# Antibody variants against ribosomal protein bS6

A lone phenylalanine, set on a strand beside a largely polar helix, is the only aromatic residue at this site on small ribosomal subunit protein bS6 from the Parcubacteria group. Every effect on binding described here, like every structure, was computed rather than measured.

Target sequence: MQIYELGYLILPSLAEDRVLQAAEAIKSLVSANDGSVFAGEDPIKIDLAYTMSKTVGASKYVVNEAYIGWVKFELEPEKLGGVKVGVEKMNEVLRFLLIKAPKETSFTFTQSMKKALEVAEESSSPEAGVEEKVAVE

Starting antibody Fv: VH: QVQLVQSGAEVKKPGASVKVSCKASGYTFTSYQINWMRQAPGQGLEWMGWINPYLVISKYADKFQGRVTFTLDTSISTAYMELSRLRSDDTAVYYCARFTWKLNTFDYWGQGTLVTVSS VL: DVVMTQSPLSLPVTLGQPASISCRSSQSLDREYREPRLHWYLQKPGQSPQLLIYKVSNRFSGVPDRFSGSGSGTDFTLKISRVEAEDVGVYYCMQTLYSPYTFGQGTKLEIK

Folding the sequences together gives this model.
Amino acid sequence: MQIYELGYLILPSLAEDRVLQAAEAIKSLVSANDGSVFAGEDPIKIDLAYTMSKTVGASKYVVNEAYIGWVKFELEPEKLGGVKVGVEKMNEVLRFLLIKAPKETSFTFTQSMKKALEVAEESSSPEAGVEEKVAVE
Amino acid sequence: QVQLVQSGAEVKKPGASVKVSCKASGYTFTSYQINWMRQAPGQGLEWMGWINPYLVISKYADKFQGRVTFTLDTSISTAYMELSRLRSDDTAVYYCARFTWKLNTFDYWGQGTLVTVSS
Amino acid sequence: DVVMTQSPLSLPVTLGQPASISCRSSQSLDREYREPRLHWYLQKPGQSPQLLIYKVSNRFSGVPDRFSGSGSGTDFTLKISRVEAEDVGVYYCMQTLYSPYTFGQGTKLEIK
């Protein structure tokens, strides 16, 4: 078992109930891969430090705000790919960052996650946000 | 008002399959997981697993893996549980229930569906 | 699997008197969560279970304040300050921290 954090940005145009639906789905992806979510914050709308974009099918979304949320969970390392692939398939997700956390966990504040997501490399995947490959201890 | 209404009682022979329906109303069906439990006569409750109706992903308790399947028809806000290769010890009342991460548990339950497996 | 053990299994109570039900888990439900994922349900005769208390001590909507929950680690308690006739049924504790989710064996409350 290893501790991970998953931060994510959701397109700002979604109705609030669709934003909550996406947040619930992310927690379900962790549980489906035999993980256990033990901390997190449901999404809130924030301003972005710069404009971001995502293409979904023929539509391109260019935004300067997003809903930000995060979860902290325990998971076997070999199961992490299933979470990553599941989030990549979510069209609502503008960007996400999946990182290792220290064995002795600390509370993640929304502003720290916002900064990390803003510096993450943008993915060219049509169905997912940018994945950050940097492991954090 | 949140309501989960299940299909009627079933009598099956060993080796058959059963499919129980759970129709949701009073909330946005795709925003909450549906969990399935059962209760053998005179016994306690046993969790069988869940389905997320938005992503259409499921988790099954290990003892039911390979025999149970959860499916959905989102156009009529209905979840289904199908249990195959029935045995006499599968005789139970089967319940669906809504899960929410806010509570980390089930807030509303269906009325239950008795499945009797006998020769 | 986490085993949930309730005590007593049968609880005859005089109307208007207090009642107390114990639930013990086979492993700690304490993690980095402030409130363990330990819940209480009531199944009235001929009915499906209904939620009373979630996450140890939080009363669900519409549940009277005579119901209260407490505990941590492996030991949890449901209390009814003044038992009423409508409280008859089987009480279950349940945990949702570890898969599979597991219930206690039940405590049957009856008016004597």

Binder residues carry H: or L: for the heavy or light chain, and target residues have no prefix. Numbering is sequential along each chain. Each variant was built on and compared with the working design, the best one up to that point.

## 1. H:W101->F

The starting design had no reliably modelled pose, so the partners of H:W101 in CDR-H3 were unknown. Phenylalanine was predicted to be beneficial and was kept. It lay against K27 and S28, suggesting that a single ring fitted the helix better than the bulky indole.

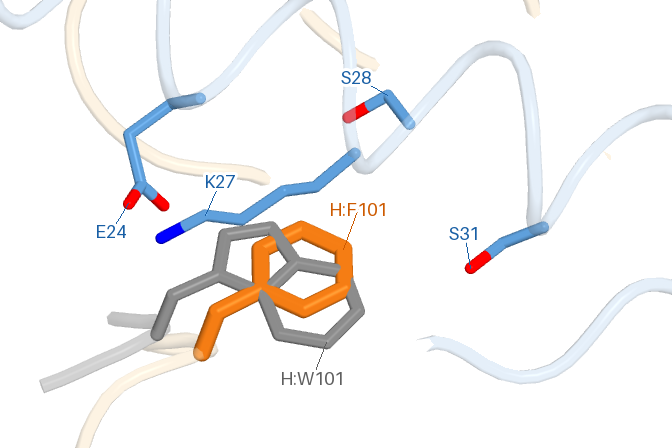
H:W101->F near E24, K27, S28 and S31, with the old side chain gray, the new one orange and target residues blue. Throughout, dashed lines are the polar contacts of just the one model drawn; the text follows the consensus of the predictions, so the two can differ.

## 2. L:R31->L

In CDR-L1, L:R31 formed a salt bridge with E74. The leucine variant came out far behind in the prediction and was dropped. No dependable pose remained, perhaps because a hydrocarbon side chain offered the carboxylate no polar partner.

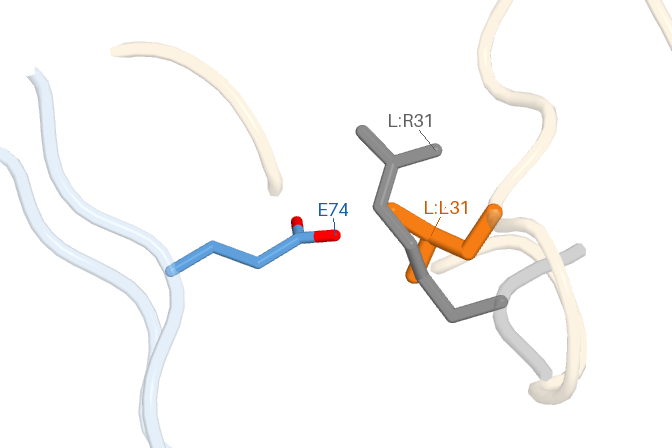
L:R31->L beside target E74.

## 3. L:R31->N and L:R37->Y

Two CDR-L1 arginines changed together: L:R31, which paired with E74, and L:R37, which hydrogen-bonded to S36 and the V37 backbone. The modelled interface improved, and both mutations were carried forward. L:N31 hydrogen-bonded to E74, while L:Y37 retained the V37 bond. Neutral polar groups apparently sufficed, although neither mutation could be credited alone.

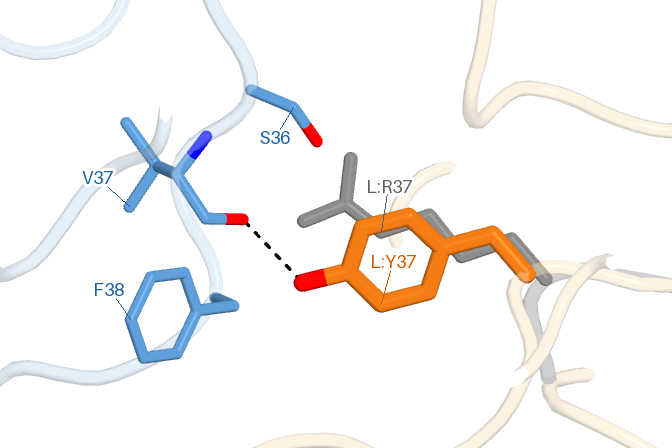
L:R37->Y with target S36, V37 and F38.

## 4. L:R34->Y

L:R34, also in CDR-L1, rested on F38 and made a salt bridge with E74. The predicted effect of tyrosine was negative, so arginine stayed. The ring touched F38 and A39, which probably did not repay the lost charge pairing.

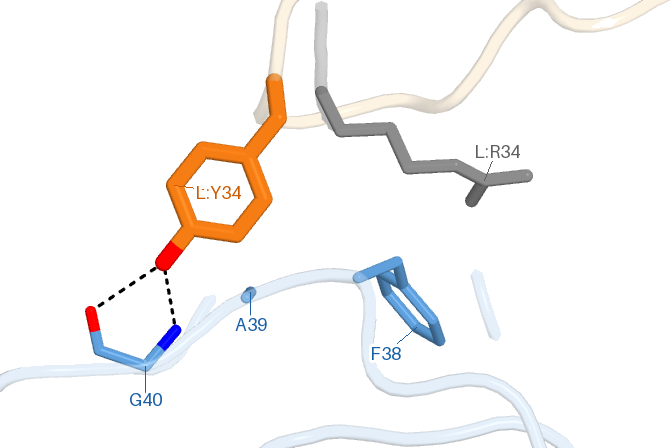
L:R34->Y near F38, A39 and G40, with the old binder superimposed on the new pose.

## 5. H:W50->N

The indole of H:W50 in CDR-H2 covered target S28, S31 and A32. Asparagine was predicted to destabilize the complex and was discarded. It found no lasting partner, and the contacts of H:I57 with S28 and H:F101 with E24 disappeared, though L:Y98 reached M1. Such small helix residues probably needed a broad side chain to fill the space above them.

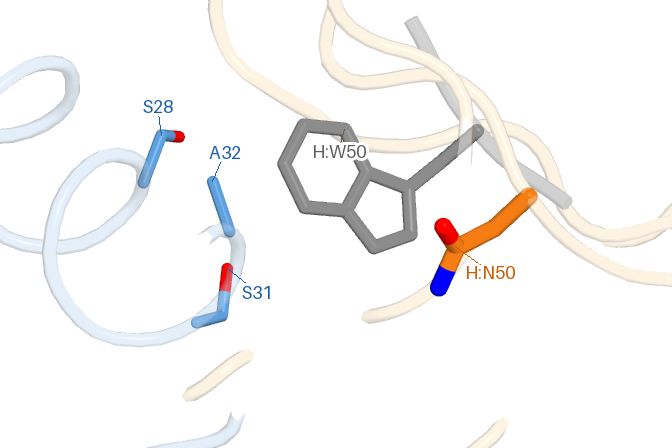
H:W50->N over target S28, S31 and A32.

## 6. H:F101->Y

H:F101 sat against E24, K27 and S28. Tyrosine came out ahead in the prediction and joined the working design. It preserved that packing and added hydrogen bonds to target S31 and, through its own backbone, E24. Elsewhere, H:S31 met Q21, H:T100 bonded to E24, and the L:L97 backbone bonded to S36. The gain may have reflected this wider settling more than the hydroxyl's own bond.

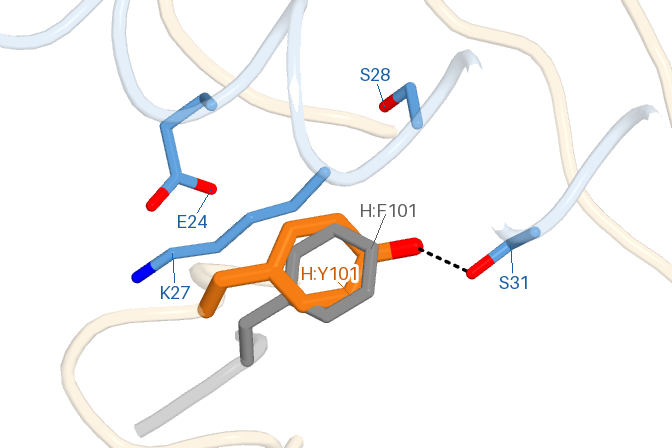
H:F101->Y among target E24, K27, S28 and S31.

## 7. H:S31->I

In CDR-H1, H:S31 hydrogen-bonded to the D17 backbone and touched Q21. With isoleucine the modelled interface improved greatly, and the mutation was retained. The larger side chain contacted D17, L20 and Q21, plausibly burying nonpolar surface that serine could not cover. H:T30 gained a hydrogen bond to R18 and H:Y32 settled against E24, while H:T100 lost its E24 bond.

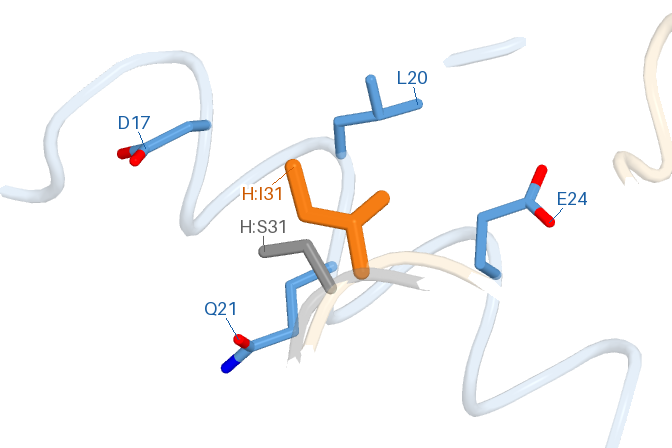
H:S31->I with target D17, L20, Q21 and E24.

## 8. H:I57->L

H:I57 in CDR-H2 leaned on S28 and L29. Its isomer leucine was predicted to be neutral and was not adopted. It touched L29 and A32, and L:Y33 reached S106. One hydrophobic fit seemingly replaced a comparable one.

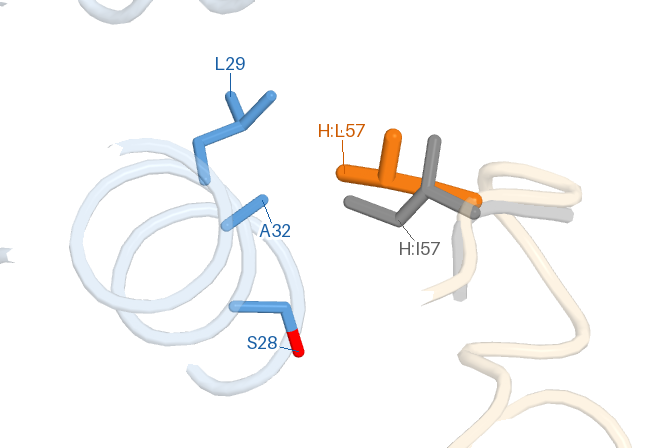
H:I57->L near target S28, L29 and A32.

## 9. L:Y33->H

The CDR-L1 residue L:Y33 lay against F38. Histidine came out about level in the prediction, leaving tyrosine in place. It contacted F38, K103 and E104 and hydrogen-bonded to the K103 backbone. Why these additions brought no benefit was unclear.

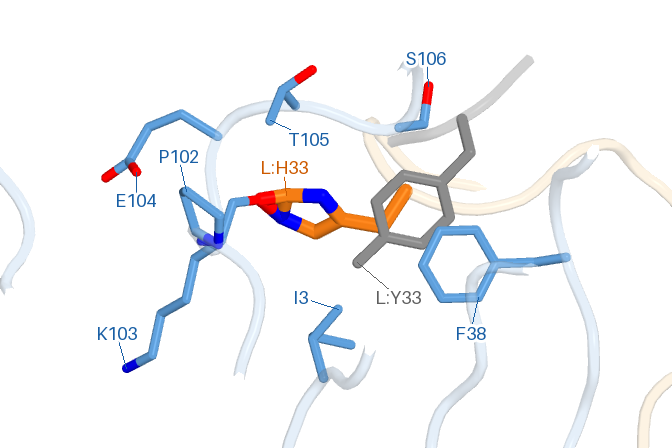
L:Y33->H with target residues including F38, K103 and E104.

## 10. H:Y101->F

This mutation removed the hydroxyl from H:Y101, which bonded to target S31 while the ring met E24, K27 and S28. The predicted effect was neutral, and tyrosine remained. Phenylalanine kept the packing and the backbone bond to E24. Despite variant 6, the S31 bond looked dispensable, possibly because H:I31 now helped hold the pose.

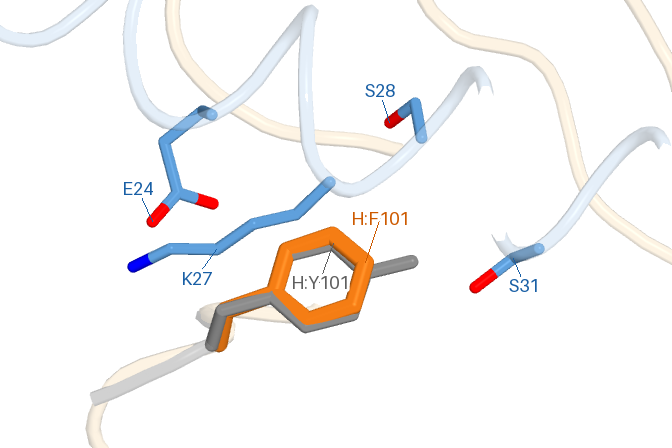
H:Y101->F beside target E24, K27, S28 and S31.

## 11. H:Y101->I

The same tyrosine, spanning E24, K27, S28 and S31 of the target, was exchanged for a branched aliphatic residue. The modelled interface deteriorated, and the variant was set aside. Isoleucine held E24 and K27 but missed S28 and S31, suggesting that a ring's reach mattered. The H:T30 bond to R18 also vanished, while L:Y33 met S106.

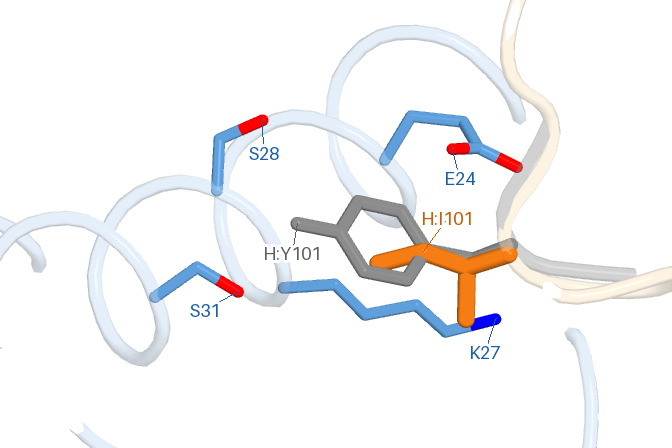
H:Y101->I against target E24, K27, S28 and S31.

## 12. H:T28->N and L:Y37->I

H:T28 in CDR-H1 hydrogen-bonded to D17, and L:Y37 bonded to the V37 backbone while touching F38. Together the mutations were predicted to be neutral, and neither was kept. H:N28 preserved the D17 bond, but L:I37 only grazed F38, and H:T30 released R18. New contacts may have compensated: H:Y101 against V37, L:L97 against S36, and a hydrogen bond from H:N104 to the V37 backbone.

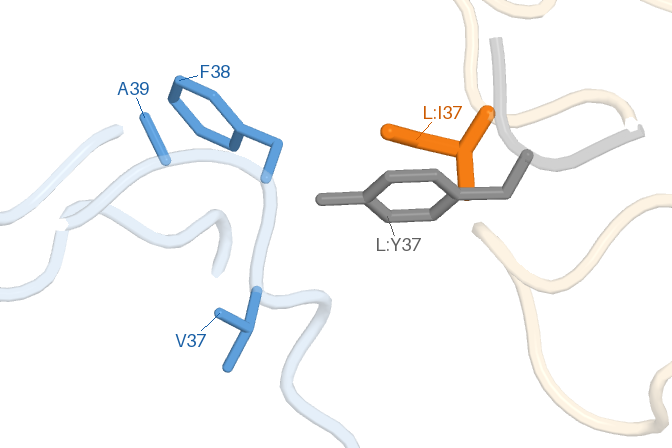
L:Y37->I near target V37, F38 and A39.

## 13. H:Y101->F and L:F60->A

H:Y101, on the helix and bonded to target S31, changed alongside L:F60, a CDR-L2 residue with no consistent target partner. The prediction was essentially unchanged, so the working design stood. H:F101 lost only the S31 bond and L:A60 remained unengaged, consistent with neither the hydroxyl nor the CDR-L2 ring contributing much.

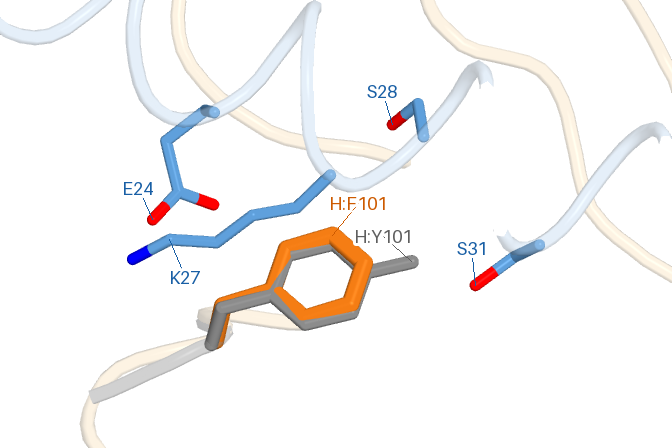
H:Y101->F with target E24, K27, S28 and S31.

## 14. H:Y32->T

H:Y32 in CDR-H1 rested against E24. Threonine was predicted to be deleterious and was rejected. Probably too short to reach, it made no persistent contact. The hydrogen bonds from H:T30 to R18 and from L:Y37 to the V37 backbone were also lost.

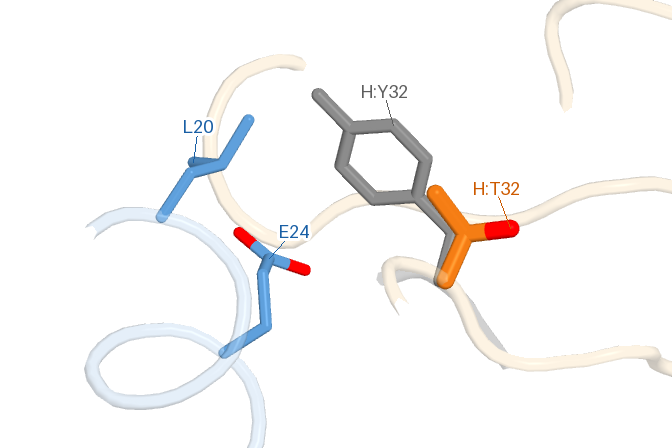
H:Y32->T near target L20 and E24.

## 15. L:Y33->V

Valine replaced the L:Y33 ring that adjoined F38. The modelled interface held about steady, and the mutation was not taken up. Valine touched S106 instead, suggesting that this position's contact with F38 was optional.

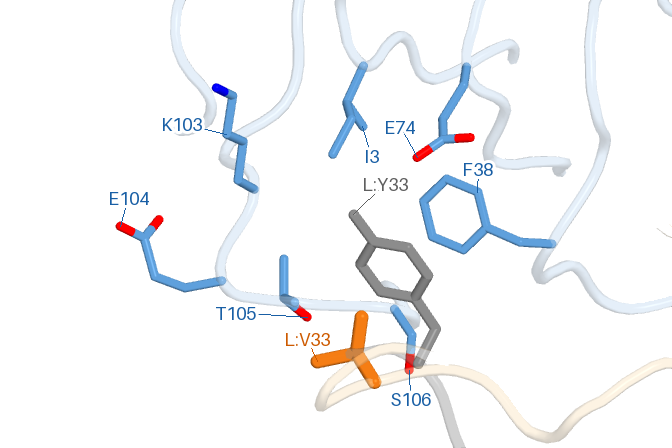
L:Y33->V with target residues including F38 and S106.

## 16. H:Y32->F

H:Y32, lying on E24, lost only its hydroxyl here. Phenylalanine was predicted to be neutral, so tyrosine stayed. The new ring contacted L20 and E24. Read alongside threonine, this implied that the ring mattered more than the hydroxyl.

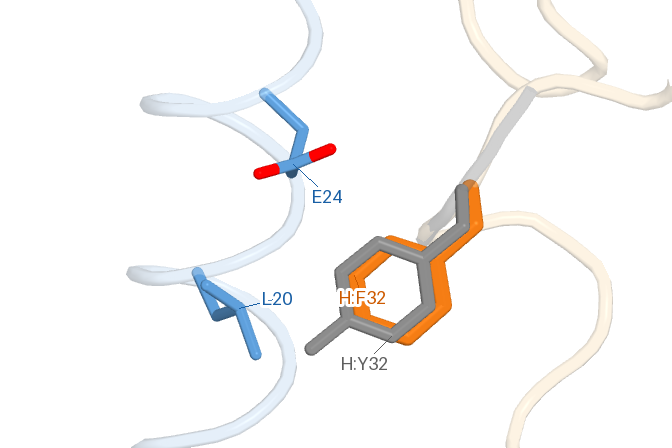
H:Y32->F beside target L20 and E24.

## What the target wants from a binder

The best design was variant 7, which came out far ahead of the start in the prediction and had a confidently modelled interface. Its net mutations were H:S31->I, H:W101->Y, L:R31->N and L:R37->Y.

Final sequence: VH: QVQLVQSGAEVKKPGASVKVSCKASGYTFTIYQINWMRQAPGQGLEWMGWINPYLVISKYADKFQGRVTFTLDTSISTAYMELSRLRSDDTAVYYCARFTYKLNTFDYWGQGTLVTVSS VL: DVVMTQSPLSLPVTLGQPASISCRSSQSLDNEYREPYLHWYLQKPGQSPQLLIYKVSNRFSGVPDRFSGSGSGTDFTLKISRVEAEDVGVYYCMQTLYSPYTFGQGTKLEIK

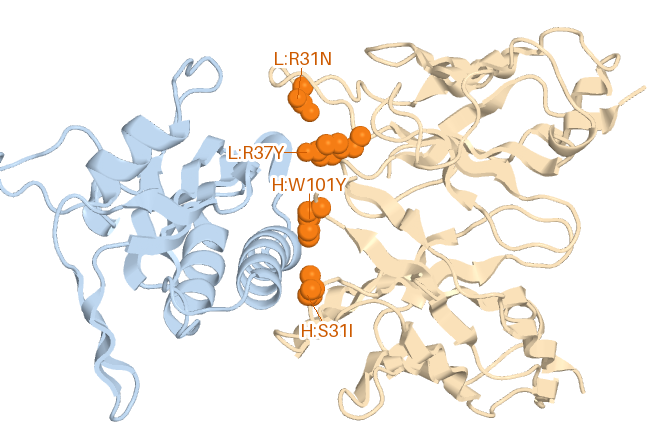
The final complex, with the target pale blue, the binder pale orange and side chains that differ from the start as orange spheres.

The predictions favored a heavy chain that covered the target helix closely. That meant a hydrophobic side chain at H:31 near L20, an aromatic ring at H:32 against E24, tryptophan at H:50 over S28, S31 and A32, and tyrosine or phenylalanine at H:101. Either isoleucine or leucine served at H:57. H:Y54 and H:L55 extended the packing, surrounded by hydrogen bonds to D17, R18, Q21, S28 and E92 and a salt bridge from H:K59 to D34, though most of these contacts went untested.

The light chain met the strand from S36 to F38 through L:L97, L:Y37 and the tolerant position L:33. The predictions also preferred a polar residue at L:31 and arginine at L:34, although their earlier contacts with E74 were not among those of the final model.

The changes to avoid, by these predictions, were shrinking the rings at H:32 or H:50 to small polar groups, placing tryptophan or isoleucine at H:101, and introducing leucine at L:31 or tyrosine at L:34.